# Edits to a helical minibinder against HPr

The target is the phosphocarrier protein HPr from Planctomycetota, a member of a family that relays phosphoryl groups in bacteria. Its site is a mostly helical surface, where exposed nonpolar side chains lie beside a loop serine and a histidine.

Target sequence: MAENSLTRVVTVNNSQGLHARPAHALVNLTSQYDCDIEIIRDGEAVDGKSILAILTLGAEQGIQLTLRATGRDADDALEALEEQFAKGFGENGDEAQEQESQTSG

Starting binder, 69 residues: MSAFKEIYEVYKKEPKEDQKIFDKMFAEMLIEYDLSDSDFEILAERLKQSDNPLKVLFAFIEEIKKRNQ

Predicted structure:
């Protein structure tokens, strides 16, 4: 069976890299999708649904990763992951913003 | 080689069902406790010498819990 895989390139925006907190959030997200997900750094692919595998990447801030997804939910998964990588997985860092309840009337 | 890669190499040899349990326990440990590099090195060494990685991880987490009480 030939399966089409989809890819997206993302950048790690977390100031401390893909450490335990964002790695945990990443796995919580990938586990929701019905597809195979791989995270590739410098040609080395790891299982995007294993927190241990993700931590072995040692991905620091600024590192580019290729996300590869195959299966029914692949496009939705990549879209969600791309958004979360851009937001640093909600971590209070360079990209995370705390919303003031009143910034304008 | 980082301790995470050593732990991962032991983990990869386990059945998928055990891998899922291991990942969950490991993730919860990382979130709950501040572990040092030497803690991970100790865990990696124990895992390399055992036939039962889940049991080793469980015991290790119990030690960390007692240390933080």
């Amino acid at each position: 069976m030939a399966e089409n895989s989809l890819t997206r390139v993302v950048t790690v925006n977390n100031s401390q890299g893909l450490h335990a907190r964002p790695a945990h959030a990443l796995v919580n997200l990938t586990s929701q999708y019905d597809c195979d997900i791989e995270i590739i750094r410098d040609g080395e692919a790891v299982d995007g649904k294993s927190i241990l595998a993700i931590l072995t990447l040692g991905a620091e801030q600024g590192i580019q990763l290729t996300l590869r997804a195959t299966g029914r939910d692949a496009d939705d998964a990549l879209e969600a992951l791309e958004e979360q990588f851009a937001k640093g997985f909600g971590e209070n860092g360079d990209e995370a913003q705390e919303q003031e309840s009143q910034t304008s009337g | 080689m980082s301790a995470f890669k050593e732990i991962y190499e032991v983990y990869k040899k386990e059945p998928k069902e055990d891998q899922k349990i291991f990942d969950k326990m490991f993730a919860e440990m990382l979130i709950e406790y501040d572990l040092s590099d030497s803690d991970f090195e100790i865990l990696a060494e124990r895992l390399k010498q055992s036939d039962n990685p889940l049991k080793v991880l469980f015991a290790f987490i119990e030690e960390i819990k007692k240390r933080n009480q």

All structures and binding outcomes here came from computational prediction, and none was measured in an experiment.

The starting binder met the target with its first two helices. On helix 1, Phe4 lay against target Leu55 and Thr56, Lys5 against Thr56, and Tyr8 across Leu52, Ala53 and Thr56. Binder Ile7, Tyr11, Phe22 and Phe26 also gathered around target Leu52, and Tyr11 hydrogen-bonded to target Ser50. On helix 2, Asp23 hydrogen-bonded to Ser50 and the backbone of target Ile51 and Leu52, while Ala27, Leu30 and Ile31 touched target Ile51, Ala20 and His24, respectively.

Each step edited the binder and was compared with the best design so far.

## Step 1: Phe26Tyr/Ala27Ile

Phe26Tyr/Ala27Ile was predicted to leave binding about the same. Tyr26 kept the ring contact with target Leu52, and the larger Ile27 reached target His24 as well as Ile51. However, binder Ile7 lost Leu52, and Asp23 lost its hydrogen bond to target Ser50, so gains and losses may have cancelled. The starting design was kept.

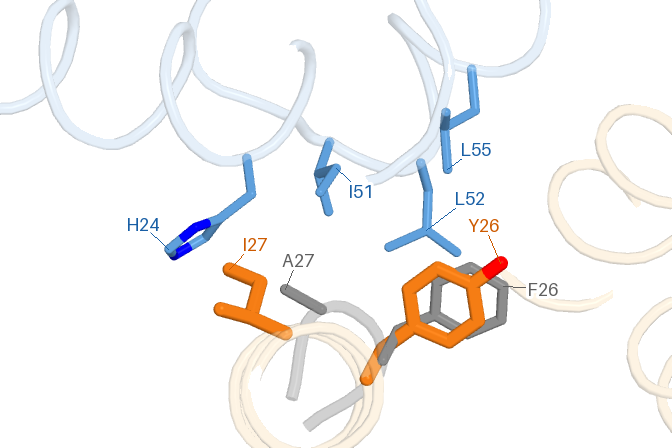
Phe26Tyr/Ala27Ile near target His24, Ile51, Leu52 and Leu55, with old side chains gray, new ones orange and target residues blue. Dashes in these pictures mark polar contacts in a single prediction; only those that persist from model to model count as bonds in the text.

## Step 2: Phe4Ser/Leu30Glu

Phe4Ser/Leu30Glu was predicted to weaken binding greatly, and the binder could not be placed with confidence. Serine removed the ring that had covered target Leu55 and Thr56, while glutamate put a charge where leucine had met target Ala20. Either loss of nonpolar surface could have been responsible.

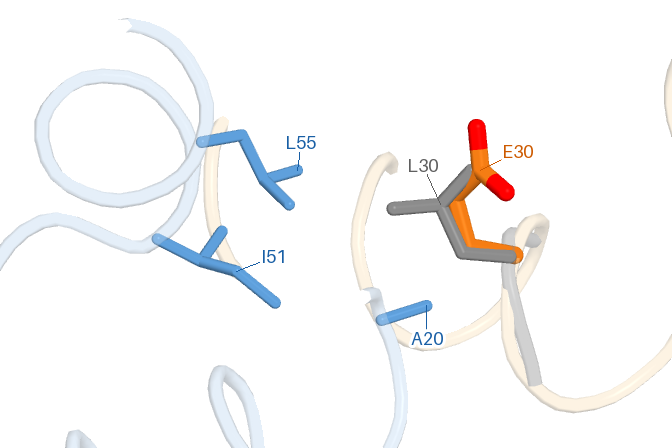
Leu30Glu laid onto the earlier pose, with target Ala20, Ile51 and Leu55.

## Step 3: Phe4Tyr/Asp23Arg

With Phe4Tyr/Asp23Arg, predicted binding weakened sharply and no reliable pose emerged. Tyrosine added only a hydroxyl to the ring beside target Leu55 and Thr56. Arginine was the more drastic substitution: a long, positive side chain cannot accept hydrogen bonds from target Ser50 and the adjoining backbone as aspartate can. That made it the likelier cause, though it was not tested alone.

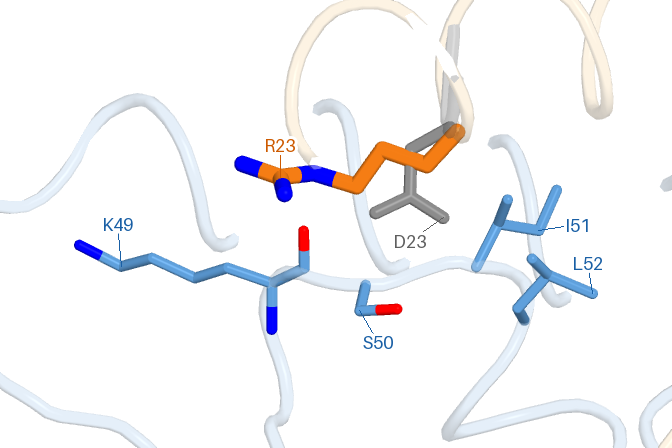
Asp23Arg laid onto the earlier pose, with target Lys49, Ser50, Ile51 and Leu52.

## Step 4: Tyr11Met/Ile42Thr

Tyr11Met/Ile42Thr was predicted to strengthen binding. Met11 gave up the tyrosine's hydrogen bond to target Ser50 but stayed against Leu52, and binder Lys5 loosened from target Thr56. Position 42, on helix 3, had no stable target contact before or after. A flexible methionine may have fitted Leu52 better, but the contacts did not explain the gain. Both edits were carried forward in the new best design so far.

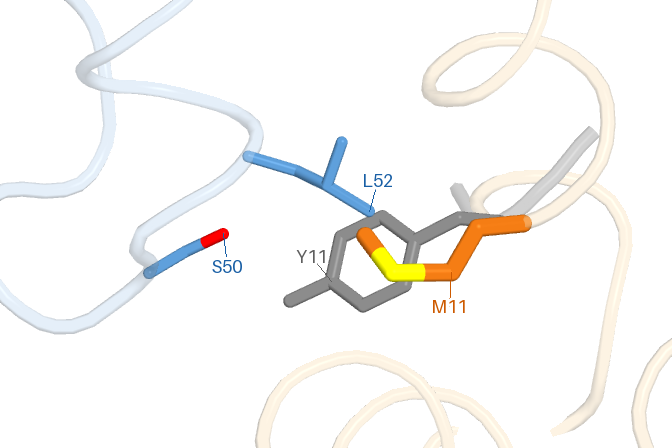
Tyr11Met beside target Ser50 and Leu52.

## Step 5: Met1His/Ile7Trp

A large weakening of binding was predicted for Met1His/Ile7Trp, which had no dependable pose. Met1, at the binder's tip, had made no lasting target contact, whereas Ile7 belonged to the group around target Leu52. The bulky tryptophan may have crowded that group.

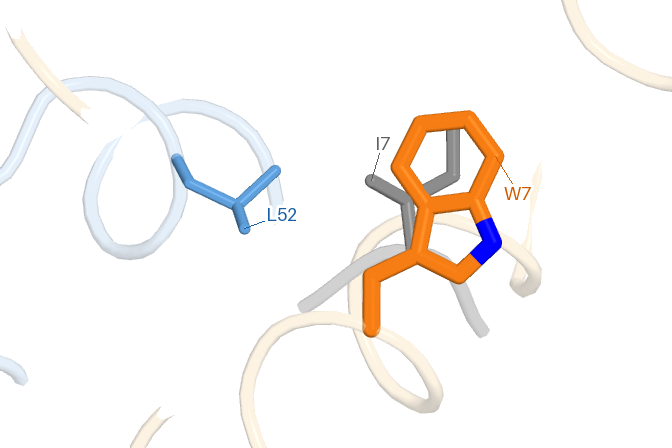
Ile7Trp beside target Leu52.

## Step 6: Asp23Gly/Phe26Gln

Asp23Gly/Phe26Gln was predicted to weaken binding severely. Gly23 lost the aspartate's hydrogen bonds and only grazed target Ile51 and Leu52. Gln26 touched target Leu55 instead of Leu52, and binder Ile7 also came off Leu52. The pair thus removed both polar anchoring and nonpolar cover from one region, which probably accounted for the drop.

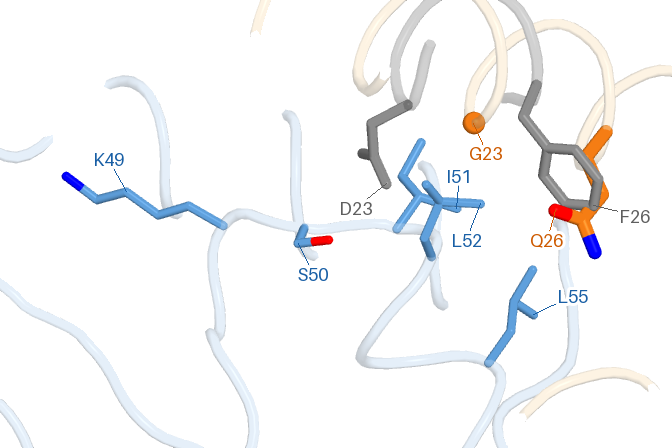
Asp23Gly/Phe26Gln with target Ser50, Ile51, Leu52 and Leu55.

## Step 7: Phe26Leu/Leu30Gln

Predicted binding was far weaker after Phe26Leu/Leu30Gln, and the binder's position became uncertain. Leucine offered target Leu52 less surface than the ring had, and glutamine brought a polar amide to the nonpolar contact with target Ala20. Since tyrosine had been tolerated at 26, a ring may matter there, although the glutamine could also have explained the result.

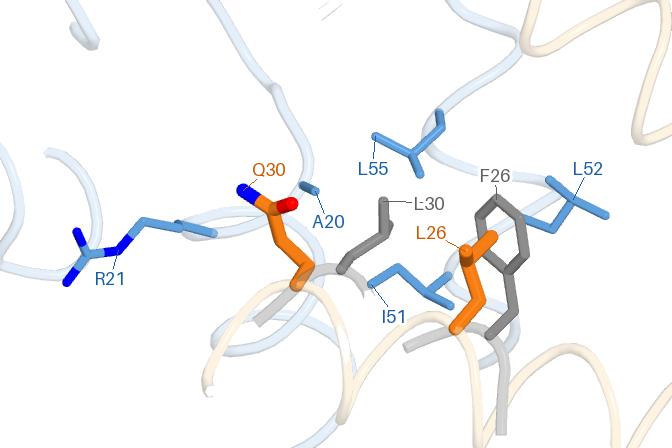
Phe26Leu/Leu30Gln near target Ala20, Ile51, Leu52 and Leu55.

## Step 8: Ala27Gly/Ile31Met

Ala27Gly/Ile31Met made little difference to predicted binding. Where alanine had rested on target Ile51, glycine just brushed Ile51 and His24. Met31 preserved the contact with His24, and binder Lys5 regained target Thr56. The alanine's methyl group therefore appeared dispensable, but the pair was not adopted.

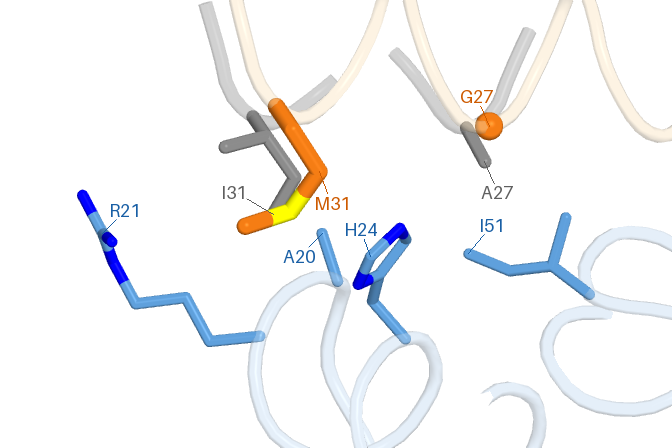
Ala27Gly/Ile31Met with target Ala20, Arg21, His24 and Ile51.

## Step 9: Tyr8Lys/Met11Phe

Tyr8Lys/Met11Phe was expected to weaken binding substantially. Lys8 still reached target Ala53 and Thr56 but no longer Leu52, and Phe11 made no consistent target contact. Binder Lys5 again touched Thr56. Both edited positions had let go of Leu52, suggesting that covering this leucine mattered more than extra contact with the threonine.

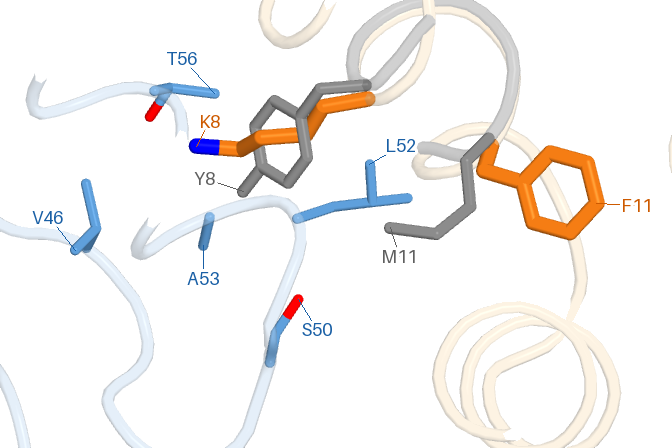
Tyr8Lys/Met11Phe near target Ser50, Leu52, Ala53 and Thr56.

## Step 10: Lys5Leu/Asp23Leu

For Lys5Leu/Asp23Leu, the prediction was much weaker binding, without a trustworthy pose. Lys5 had only skimmed target Thr56, so there was little contact to lose there. Leucine at 23 was close to aspartate in size but could not hydrogen-bond to target Ser50 or the neighboring backbone, which pointed again to the carboxylate.

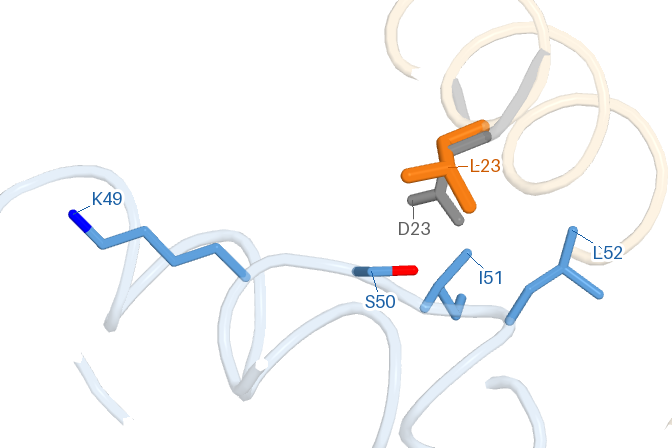
Asp23Leu laid onto the earlier pose, with target Lys49, Ser50, Ile51 and Leu52.

## Step 11: Phe4Glu/Ile7Gln

Phe4Glu/Ile7Gln was predicted to weaken binding markedly. The binder took a different pose, in which neither new residue held a contact with the target. Phe4 and Ile7 had covered target Leu55 and Leu52, and their polar replacements presumably favored water over those leucines.

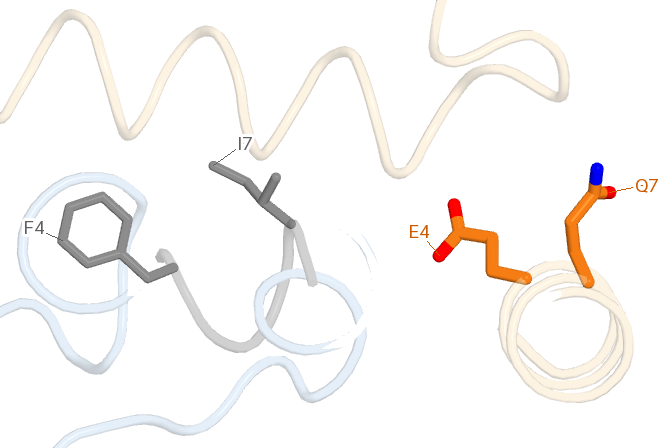
Phe4Glu/Ile7Gln with the old binder laid onto the new pose, and no target residue close enough to be drawn.

## Step 12: Ile7Leu/Leu30Lys

Modelled binding weakened steeply with Ile7Leu/Leu30Lys, and no convincing pose was found. Leucine kept position 7 nonpolar but changed its branching against target Leu52. Lysine placed a charge by target Ala20, not far from the positive Arg21. The outcome echoed those with glutamate and glutamine at 30, though each had come with another edit.

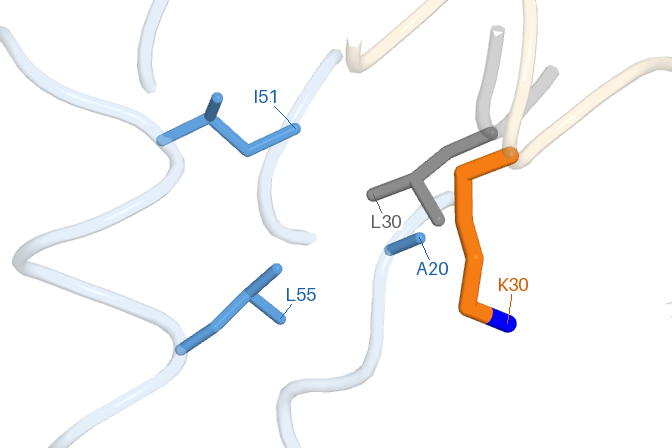
Leu30Lys near target Ala20, Ile51 and Leu55.

## Step 13: Lys5Gln/Leu30Val

Lys5Gln/Leu30Val left predicted binding roughly unchanged. Gln5 settled against target Thr56, while the shorter Val30 lost target Ala20 and only lightly touched Ile51. Binder Asp23 also lost its packing against Ile51. Nonpolar character at 30 may thus have mattered more than reaching Ala20, unless Gln5 compensated. Neither edit was retained.

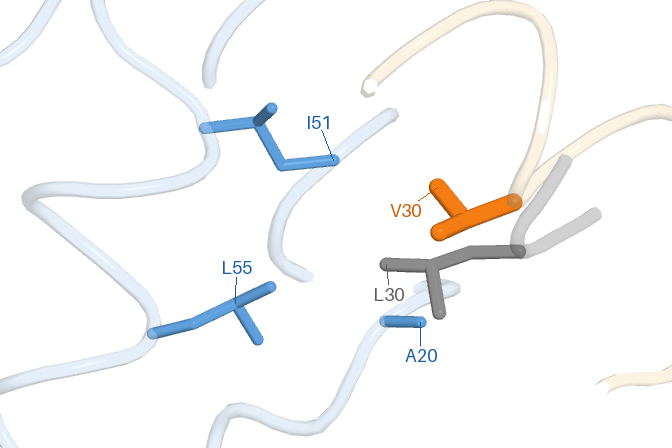
Leu30Val near target Ala20, Ile51 and Leu55.

## Step 14: Ala27Gly/Phe40Leu

Ala27Gly/Phe40Leu was predicted to strengthen binding. Gly27 again traded the alanine's contact with target Ile51 for a glancing approach to Ile51 and His24. Neither residue at position 40, on helix 3, made steady contact with the target. Because glycine had brought no gain alongside Met31, Leu40 may have helped through the binder's own packing, but the contacts left the cause open. This variant became the best design so far, with both edits carried forward.

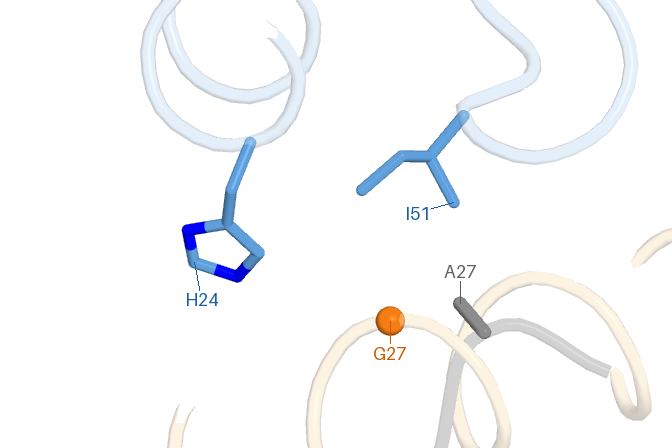
Ala27Gly beside target His24 and Ile51.

## Step 15: Phe4Leu/Leu30Ile

Phe4Leu/Leu30Ile was predicted to weaken binding. Leu4 held target Leu55 but lost Thr56. Ile30 stayed on target Ala20, which binder Ile31 now touched too. With valine already tolerated at 30, the smaller reach of Leu4 was the more plausible cause.

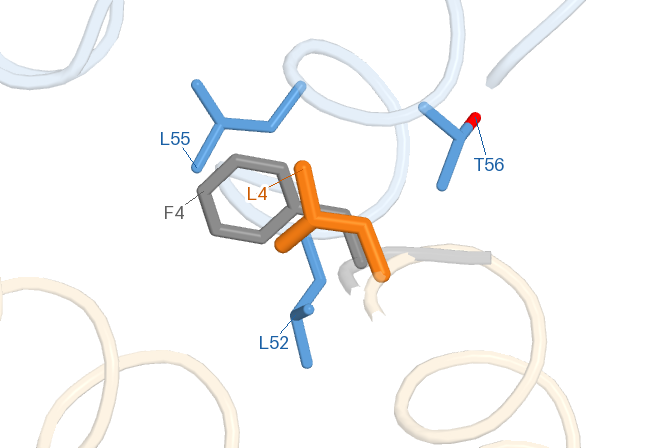
Phe4Leu near target Leu52, Leu55 and Thr56.

## Step 16: Phe22Leu/Ile31Arg

Binding was predicted to weaken considerably with Phe22Leu/Ile31Arg. Leu22 no longer reached target Leu52. Ile31 had by now been lying against target Arg21 and His24; Arg31 kept His24 and hydrogen-bonded to it, but lost Arg21. The new bond apparently could not offset thinner cover on Leu52, repulsion between the arginines, or both.

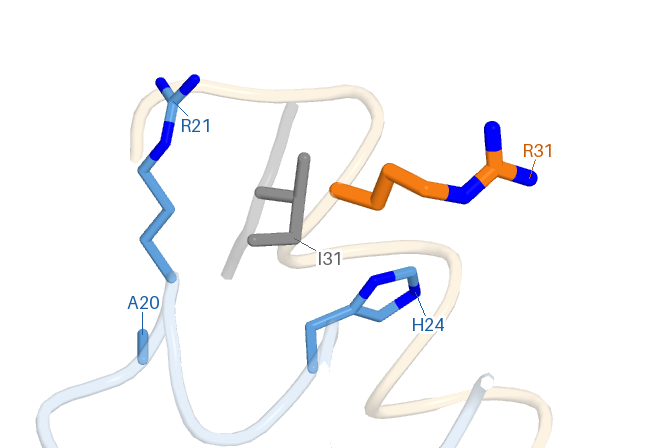
Ile31Arg with target Ala20, Arg21 and His24.

## Step 17: Ile7Val/Leu30Tyr

Ile7Val/Leu30Tyr produced a large predicted weakening of binding. Val7 still touched target Leu52, and Tyr30 reached target Leu55 in addition to Ala20, so the contacts did not account for the loss. Valine may have fitted more loosely, or the tyrosine may have been too bulky or polar for its place.

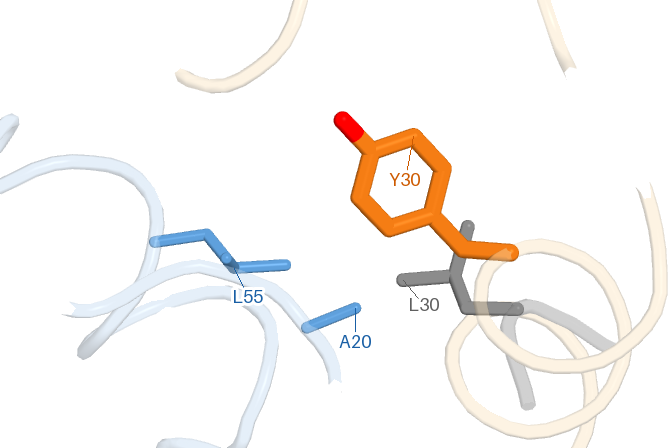
Leu30Tyr beside target Ala20 and Leu55.

## Step 18: Ile7Met/Gly27Asn

Ile7Met/Gly27Asn was predicted to weaken binding by a wide margin. Met7 remained on target Leu52, while Asn27 lay against target Ile51 and His24 and hydrogen-bonded to the histidine. Again the contacts offered no clear explanation. Isoleucine had been accommodated at 27, so a partly buried amide was a likelier problem than size, though the altered shape at 7 could equally have been the cause.

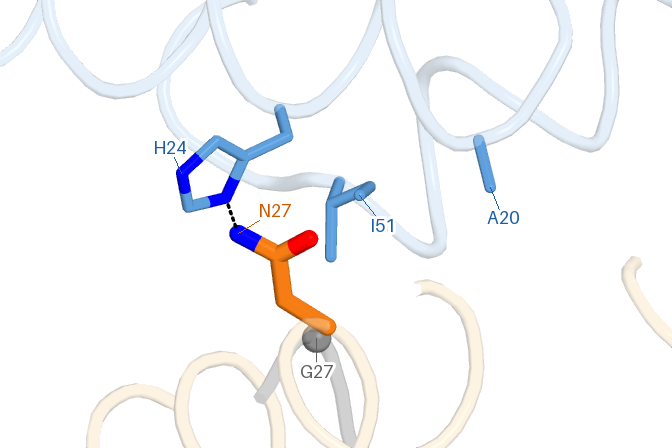
Gly27Asn with target Ala20, His24 and Ile51.

## The final design

The best design overall came from step 14 and carried Tyr11Met/Ala27Gly/Phe40Leu/Ile42Thr. It was predicted to bind far more strongly than the starting design, with a confidently modelled interface.

Final sequence: MSAFKEIYEVMKKEPKEDQKIFDKMFGEMLIEYDLSDSDLETLAERLKQSDNPLKVLFAFIEEIKKRNQ

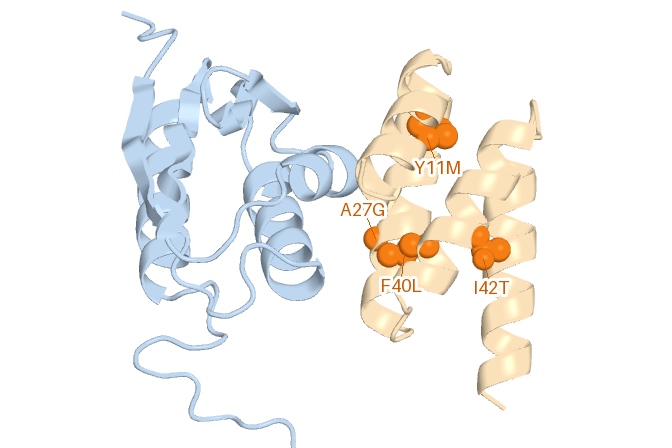
The final complex, with the target pale blue, the binder pale orange and side chains that differ from the start as orange spheres.

## What this target wants from a binder

Because edits came in pairs, preferences at single positions remained inferences. The predictions favored a close nonpolar enclosure for target Leu52, formed by binder Ile7, Tyr8, Met11, Phe22 and Phe26, with Phe4 covering target Leu55 and Thr56. Rings were preferred at 4, 8, 22 and 26, where tyrosine was also tolerated. Every pair that replaced Ile7, even conservatively, was predicted to weaken binding.

The favored polar anchor was binder Asp23, whose carboxylate met target Ser50 and the backbone of Ile51 and Leu52. Variants with arginine, glycine or leucine there all fared far worse.

Toward target Ala20, Arg21 and His24, the predictions favored moderate aliphatic side chains: leucine or valine at binder position 30, and isoleucine or methionine at 31. Position 27 accepted glycine, alanine or isoleucine, and position 5 lysine or glutamine. Leu40 and Thr42, away from the interface, each accompanied a predicted gain without being isolated as its cause.

The predictions argued against polar or charged residues at 4, 7 and 30, a bulky ring at 7 or 30, and any thinning of the cover on target Leu52. Added hydrogen bonds to target His24 appeared only in designs with much weaker predicted binding, and were no substitute for a close nonpolar fit around the Asp23 anchor.